# A minibinder for a Sphingomonas glyoxalase

A methionine, long, flexible and oily, lay partway along a strand of the surface we are going to look at, just before the chain turned into a loop. The target was a glyoxalase from Sphingomonas, and its partner was a 64-residue minibinder. Every structure and every effect on binding was computed rather than measured.

The target sequence: MSGYATLGTNDIDAALTFYDALFATVGGKRLMQLPDDRKLTFYGAGAAKPMLVVGKPYDGQAATTGNGTMVALAADPRAQVDQVHGKAIELGGADAGAPGLRGPDEMSFYGAYCRDLDDNKLCVFKIG

The starting binder: QNKATRLFAEVAADVLLDQGLGIPLRLVREDATKAYYAYVKDGVPTVTDNADLVRGPKEVKVLD

The two are predicted to dock like this:
């Protein structure tokens, strides 16, 4: 199953700079951008894989984060979790949980949390 | 290469419907020999390689 999530932004140029640099750390890249005023931009590792879309909101109103929303990005190895989290903060994002083991030990969930420039919440994780 | 371009056109057509965009798209990839067109027809996301079915498409470069 493949799919995508769309994140909204109030400053598309800043958001694209952030996500271009962030995804470069995990081999994700800008795959295409729609030629519209919202500049919907697709990030991912390929056509048949999950994508993240960044753009201005459809209704022209200010973007909001959506209470209870988080997007999790898989990384491998665990060092990549640290690298992506650190890069997000370097790019002006906010720390929302330093890298570390979470939950029961048998889950082996190693995760880090941050917020992007529009306060969208992100998780970067490795299981195992 | 042409299969990857078509797959992105299918995604783009879905996005056009989901986001309510009325712009037909011409998806191209530098190493592909075909362009694909994405648009919404009667509420259906549609892809074709036939340029005659699409008027005034805007170009989208696929960077996969």
């Amino acid at each position: 199953m493949s799919g995508y999530a769309t994140l909204g932004t109030n400053d598309i140029d800043a958001a694209l700079t952030f996500y271009d640099a962030l995804f470069a750390t995990v081999g994700g890249k800008r795959l295409m951008q729609l030629p519209d005023d919202r500049k919907l931009t697709f990030y991912g590792a390929g056509a048949a894989k999950p994508m993240l879309v960044v753009g201005k909101p459809y209704d022209g109103q200010a973007a909001t984060t959506g209470n209870g929303t988080m997007v999790a990005l898989a990384a491998d190895p665990r060092a990549q979790v640290d690298q992506v989290h650190g890069k997000a903060i370097e790019l002006g994002g906010a720390d929302a949980g330093a890298p570390g083991l979470r939950g029961p030990d048998e889950m082996s969930f190693y995760g880090a949390y941050c917020r992007d420039l529009d306060d969208n919440k992100l998780c970067v994780f490795k299981i195992g | 290469q042409n299969k990857a371009t078509r797959l992105f056109a299918e995604v783009a057509a879905d996005v056009l419907l989901d986001q309510g965009l009325g712009i037909p798209l011409r998806l191209v990839r530098e190493d592909a020999t075909k362009a694909y067109y994405a648009y919404v027809k009667d509420g259906v996301p549609t892809v074709t390689d036939n340029a005659d079915l699409v008027r005034g498409p805007k170009e989208v470069k696929v960077l996969d």

A script made replacements in the binder, always working from the best design so far, which I will call the reference. The first reference was the starting binder, which the prediction could not place on the target with confidence.

## The binder's loops and first helix

We begin with G20V/L21F/E59I/L63P, at loop positions that had no contacts we could assign. Predicted affinity decreased, and the reference stayed. This design had no reliable pose either, so contacts could not explain the result.

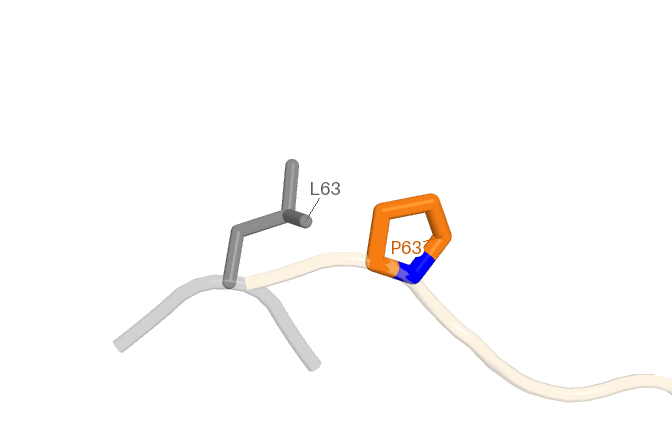
L63P is shown with the old binder laid onto the new pose, the old side chain gray and the new one orange, and no target residue (blue in these close-ups) near enough to draw. In every panel, a dashed line is a polar contact in that particular model; the text goes by what most predictions agree on, which may be fewer bonds.

D64A removed the acidic side chain at the binder's C-terminus, which had no known partner. The modelled interface was plausibly as stable as before. Its geometry remained uncertain, and the aspartate was kept.

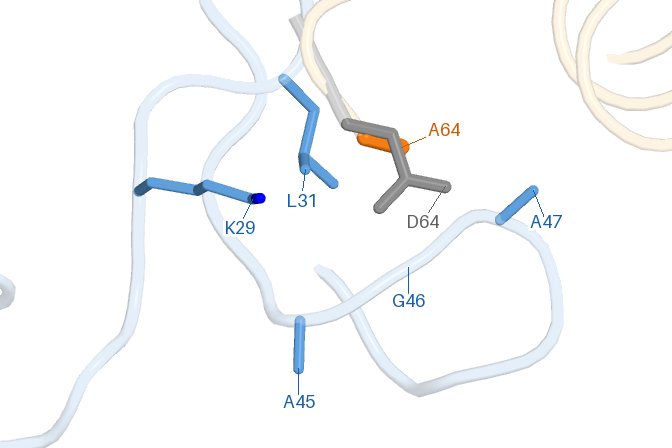
D64A is shown with target K29, L31, A45, G46 and A47.

Q19F put an aromatic ring in the first helix, in place of a glutamine whose contacts were also unknown. Predicted affinity held steady. The ring did not settle the pose and was not retained.

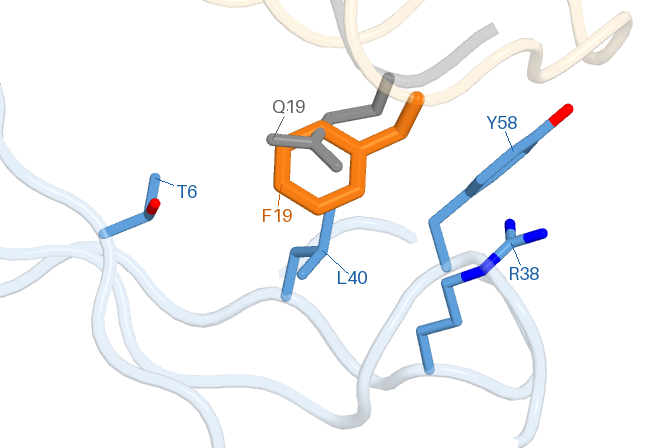
Q19F is shown with target T6, R38, L40 and Y58.

V15A/L63Y shrank a helix residue and enlarged one in the tail, neither yet with assigned contacts. Relative to the reference, predicted binding improved, and this design took its place. Now we had a pose: binder A15 lay against target F42, and binder Y63 made a backbone-to-backbone hydrogen bond with target L31. A small side chain may have let the helix sit closer while the tail paired with the target's strand, but neither replacement was tested alone.

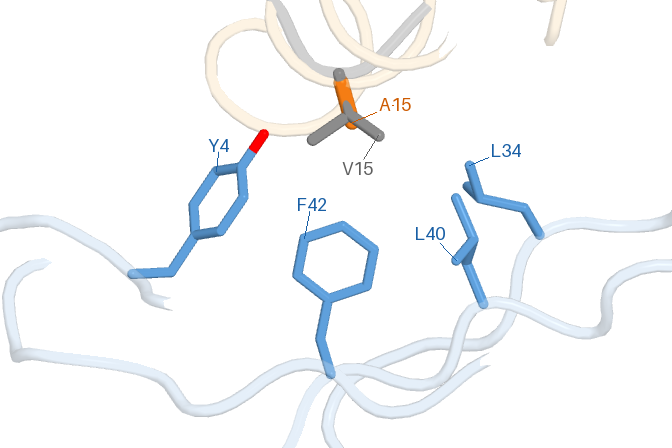
V15A is shown with target Y4, L34, L40 and F42.

## The helix face and the tail

Next came A15N/L21M/K61R/D64E. On the target, the alanine had touched F42, the leucine D36, and the lysine, faintly, L31 and M32; the aspartate had hydrogen bonds with K29 and the backbone of A47. The complex was predicted to form less readily, and the design was dropped. No dependable pose remained. A larger, polar asparagine may have suited the aromatic F42 poorly, though any of the replacements could have contributed.

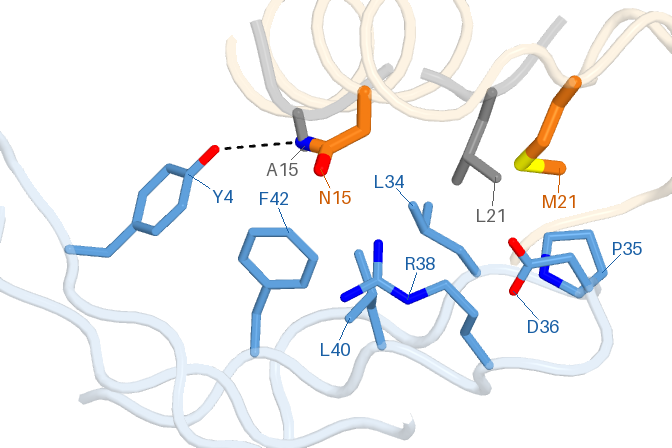
A15N and L21M are shown with target Y4, L34, P35, D36, R38, L40 and F42.

F8Y added a hydroxyl to a ring resting on target L31, M32, A47 and M51. No effect on affinity was expected, and the reference stood. The tyrosine kept that packing and added a hydrogen bond to the backbone of target A47. Meanwhile binder D64 lost its own bond to that residue, and some packing disappeared elsewhere, so gains and losses may have cancelled.

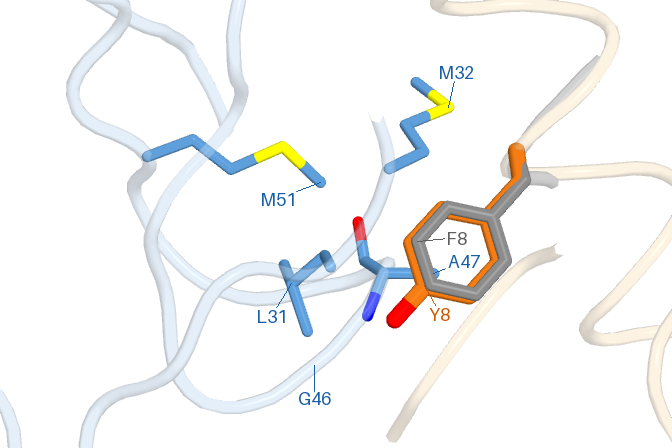
F8Y is shown with target L31, M32, G46, A47 and M51.

In A4S/D14A/L25Q/Y63D, the outgoing alanine and aspartate had only grazed target A47 and Y4, respectively. The leucine had rested on target P35, and the tyrosine had paired its backbone with target L31. Predicted affinity decreased, so the reference was kept. The binder could no longer be placed with confidence, perhaps because polar side chains at 25 and 63 were poor partners for a proline and a leucine.

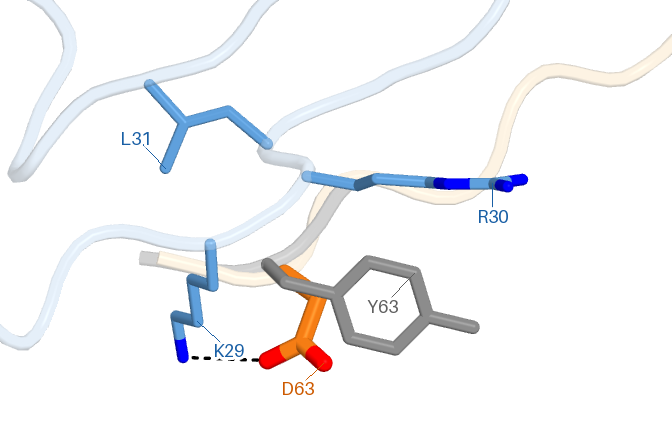
Y63D is shown with target K29, R30 and L31.

## The two ends of the helix

Q19I replaced a glutamine that hydrogen-bonded to target R38 and packed against both R38 and L40. The modelled interface was plausibly as stable as before, and the reference did not change. Isoleucine kept only the L40 contact, which suggested that the bonds to R38 were worth little overall, as often happens where water competes for them.

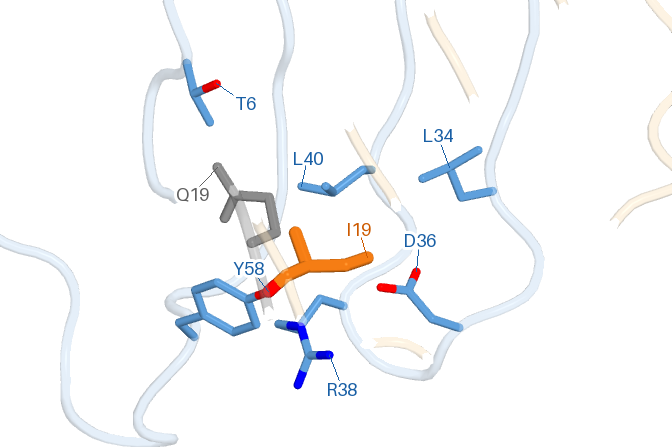
Q19I is shown with target T6, L34, D36, R38, L40 and Y58.

Q19Y replaced the same glutamine, with its contacts to target R38 and L40. Predicted affinity went up, making this the reference. The tyrosine packed against target Y4, T6 and L40 and hydrogen-bonded to T6, although binder D64 lost its bond to target A47. A broad ring with a polar tip probably suited this mixed surface. The earlier phenylalanine, tried without a settled pose, could not tell us how much the hydroxyl mattered.

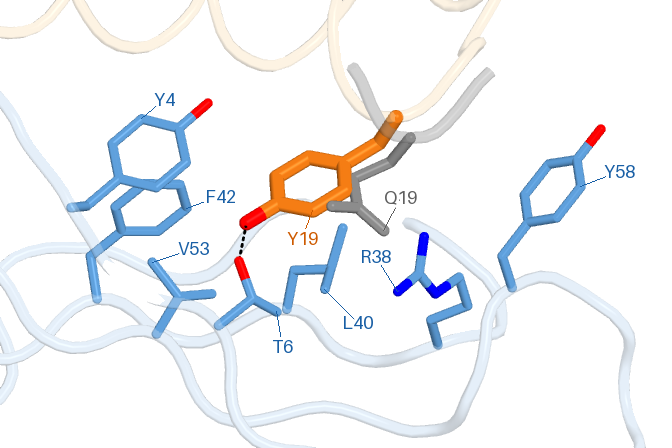
Q19Y is shown with target Y4, T6, R38, L40, F42, V53 and Y58.

Then came F8Y/V11R/Y19Q/L21I. On the target, the phenylalanine had covered L31, M32, A47 and M51; the valine M32, F42 and M51; the tyrosine Y4, T6 and L40; and the leucine D36. Predicted binding improved, and all four replacements were carried forward.

Binder R11 hydrogen-bonded to the backbone of target S2, A47 and K49 and packed against S2 and M51. Binder Y8 bonded to target A47, the restored Q19 bonded to target Y4 and R38, and I21 stayed on target D36. Arginine is a tempting explanation, since its long arm can offer hydrogen bonds to several backbone carbonyls at once. F8Y had been neutral alone and Y19Q undid a gain, but the arginine's own contribution was never isolated.

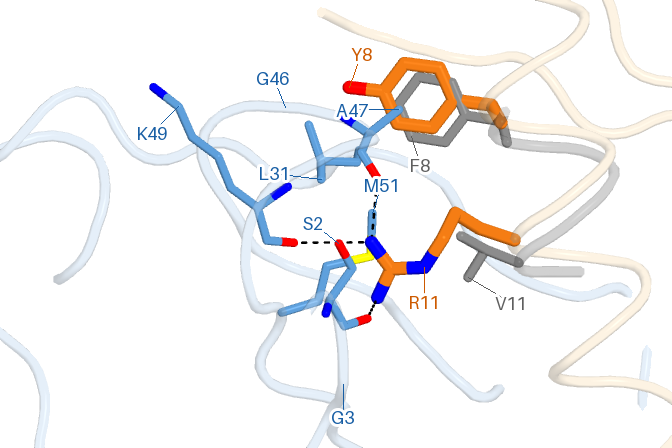
V11R and F8Y are shown with target S2, G3, L31, G46, A47, K49 and M51.

## Along the target's strand and proline loop

K61E reversed the charge of a residue that only brushed target L31 and M32. The complex was predicted to form as readily as before, and the lysine stayed. Glutamate made equally faint contact, so charge here probably mattered little.

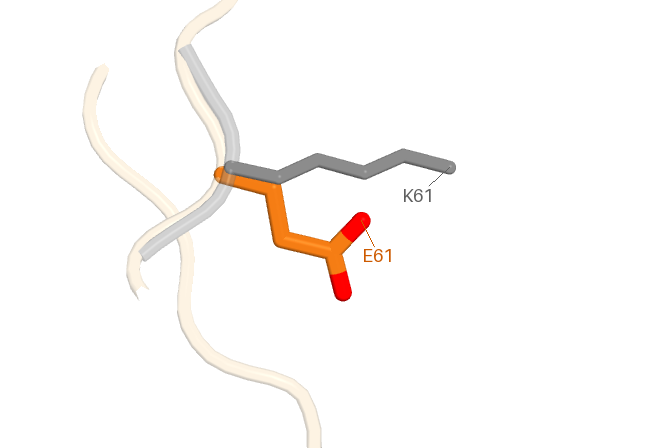
K61E is shown, with no target residue near enough to draw.

L25F/Y63L replaced the leucine on target P35 and the tyrosine whose backbone paired with target L31. The expected effect on affinity was strongly detrimental, and the design was discarded. Yet binder F25 touched target L34 and P35, and binder L63 kept the backbone bond while packing on target R30 and L31. Elsewhere, binder A12 and A15 lost contact with target M32 and Y4, respectively, as other contacts formed. The helix may have shifted, but the contacts did not readily explain so large a loss.

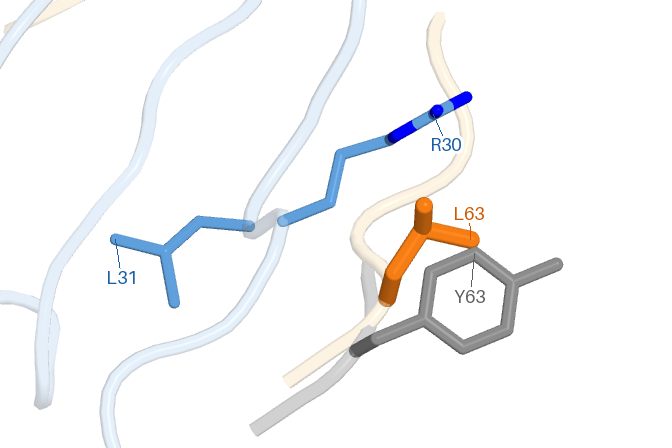
Y63L is shown with target R30 and L31.

Y8L/R11V/I23P/K58F removed the tyrosine lying on target L31, G46, A47 and M51, along with the arginine bonded to the target's backbone. The outgoing isoleucine had touched target P35 and D36, and the lysine P35. Predicted affinity decreased, leaving the reference in place. Binder L8 and V11 still packed against the target but made no hydrogen bonds, P23 had no lasting contact, and F58 stayed on target P35. Binder A15 and D18 also lost target contacts. Extra hydrophobic character apparently could not offset these losses.

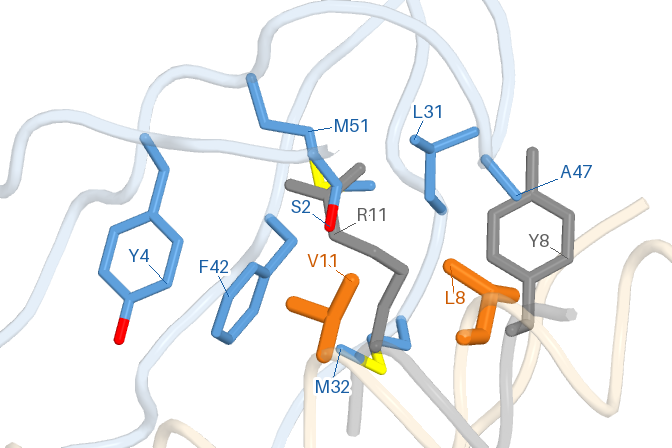
R11V and Y8L are shown with target S2, Y4, L31, M32, F42, A47 and M51.

L25V shortened the binder's strand residue that rested on target P35. The modelled interface was plausibly more stable, and this became the reference. Valine kept the proline contact, binder V60 gained packing on target M32 and L34, and binder Q19 gained a hydrogen bond to target T6. Binder Y8 gave up its bond to target A47 and some packing. Valine favors strands, and its compact shape may have let the binder settle closer, which would also fit the poorer designs carrying glutamine or phenylalanine here.

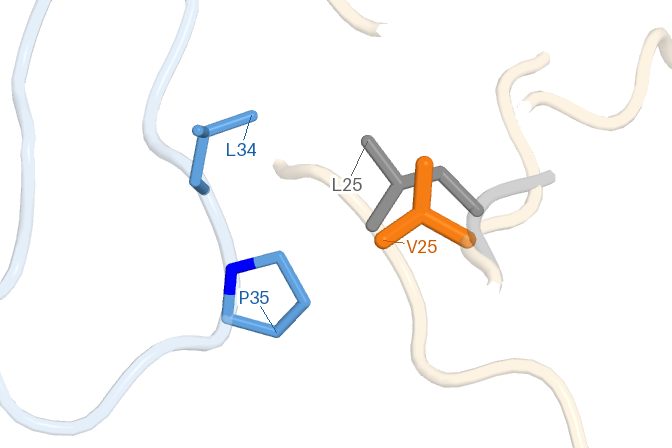
L25V is shown with target L34 and P35.

## Around the target's N-terminus

R11G/I21L removed the side chain bonded to the backbone of target S2, A47 and K49, and altered the one touching target D36. Predicted affinity went down sharply, and the reference stood. The pose became uncertain again. Leucine at 21 had been compatible with a pose earlier, so I suspect the glycine, which offers no side chain and tends to destabilize helices.

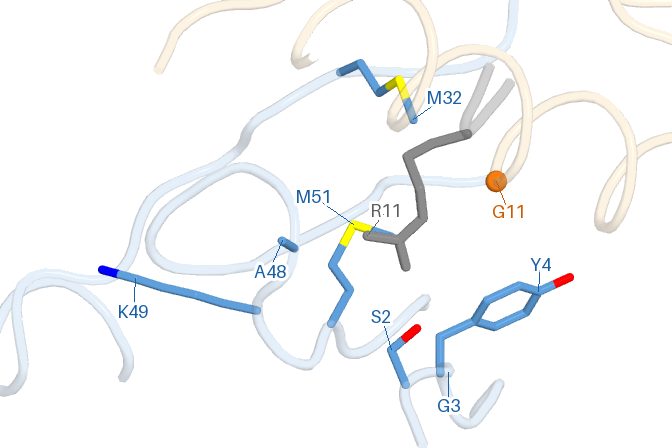
R11G is shown with target S2, G3, Y4, M32, A48, K49 and M51.

L7F/I23Y put rings in place of a leucine that skimmed target A47 and an isoleucine that rested on target P35. Predicted binding deteriorated greatly, and neither was kept. Binder F7 packed against target S2, A47, A48 and M51, while Y23 hardly reached target P35 and D36. Binder R11 lost its bonds to target A47 and K49. The phenylalanine may have crowded the arginine out, with weaker packing on the proline possibly adding to the cost.

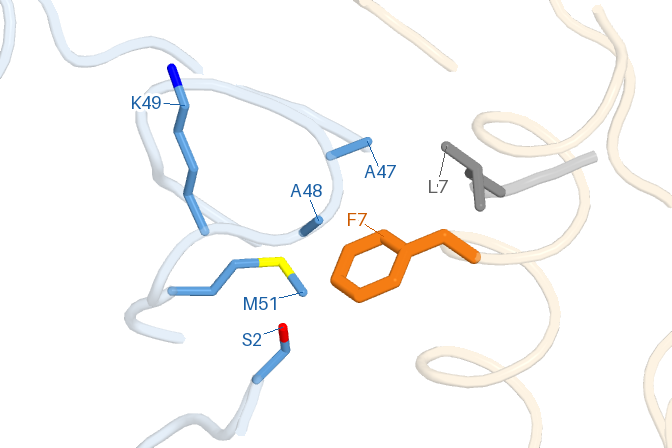
L7F is shown with target S2, A47, A48, K49 and M51.

R11V/Y63L replaced the arginine, with its backbone bonds and packing on target S2 and M51. It also replaced a tyrosine that by now packed on target R30, L31 and M32 and hydrogen-bonded to R30 and L31. The complex was predicted to form far less readily, and the reference remained. Binder V11 made only packing contacts, on target Y4, M32, F42 and M51, and binder L63 kept only the backbone bond to target L31. Binder A12 and A15 lost packing too. Both replacements had appeared in other losing designs, so both may have contributed.

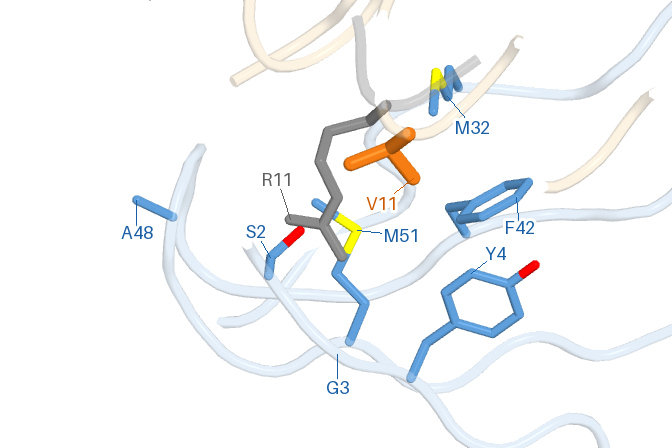
R11V is shown with target S2, G3, Y4, M32, F42, A48 and M51.

## What this target wants

The best design overall was the reference established by L25V. It carried F8Y/V11R/V15A/L21I/L25V/L63Y relative to the start, with a confidently modelled interface and far better predicted binding.

Its sequence: QNKATRLYAERAADALLDQGIGIPVRLVREDATKAYYAYVKDGVPTVTDNADLVRGPKEVKVYD

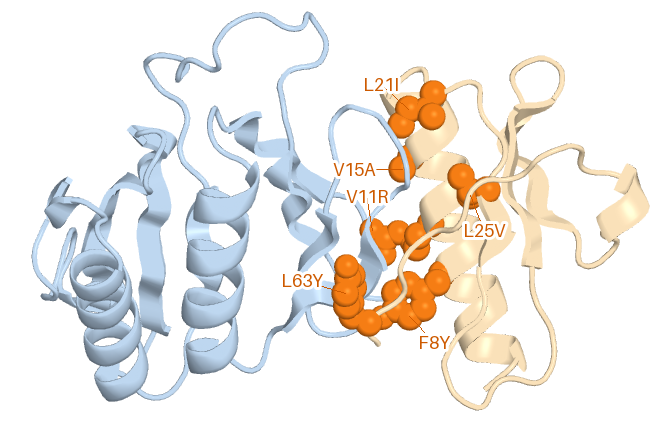
The whole final complex is shown with the target pale blue, the binder pale orange, and side chains that differ from the start as orange spheres.

On the binder's helix, the predictions favored an aromatic residue at 8 over target L31, M32 and A47, and arginine at 11 reaching the backbone of target S2, A47 and K49. Small alanines at 12 and 15 lay against target M32 and against Y4 and F42, respectively, with binder D18 bonding to Y4. Position 19 suited glutamine or tyrosine, both able to pack on target L40 and hydrogen-bond nearby.

Around target P35 and D36, the predictions favored branched hydrophobic residues at binder positions 21, 23 and 25, with valine preferred to leucine at 25. In the tail, binder V60 covered target M32 and L34, while the backbone at 61, 63 and 64 paired with target Q33 and L31. Tyrosine was favored at 63, and binder D64 formed a salt bridge with target K29.

The predictions argued against shortening the arginine, crowding it from position 7, putting a larger polar residue at 15, adding bulk at 23 or 25, or giving up the tyrosine at 63. Those warnings all came from combined replacements, so they are less certain than the predicted benefit of valine at 25, which was tested alone.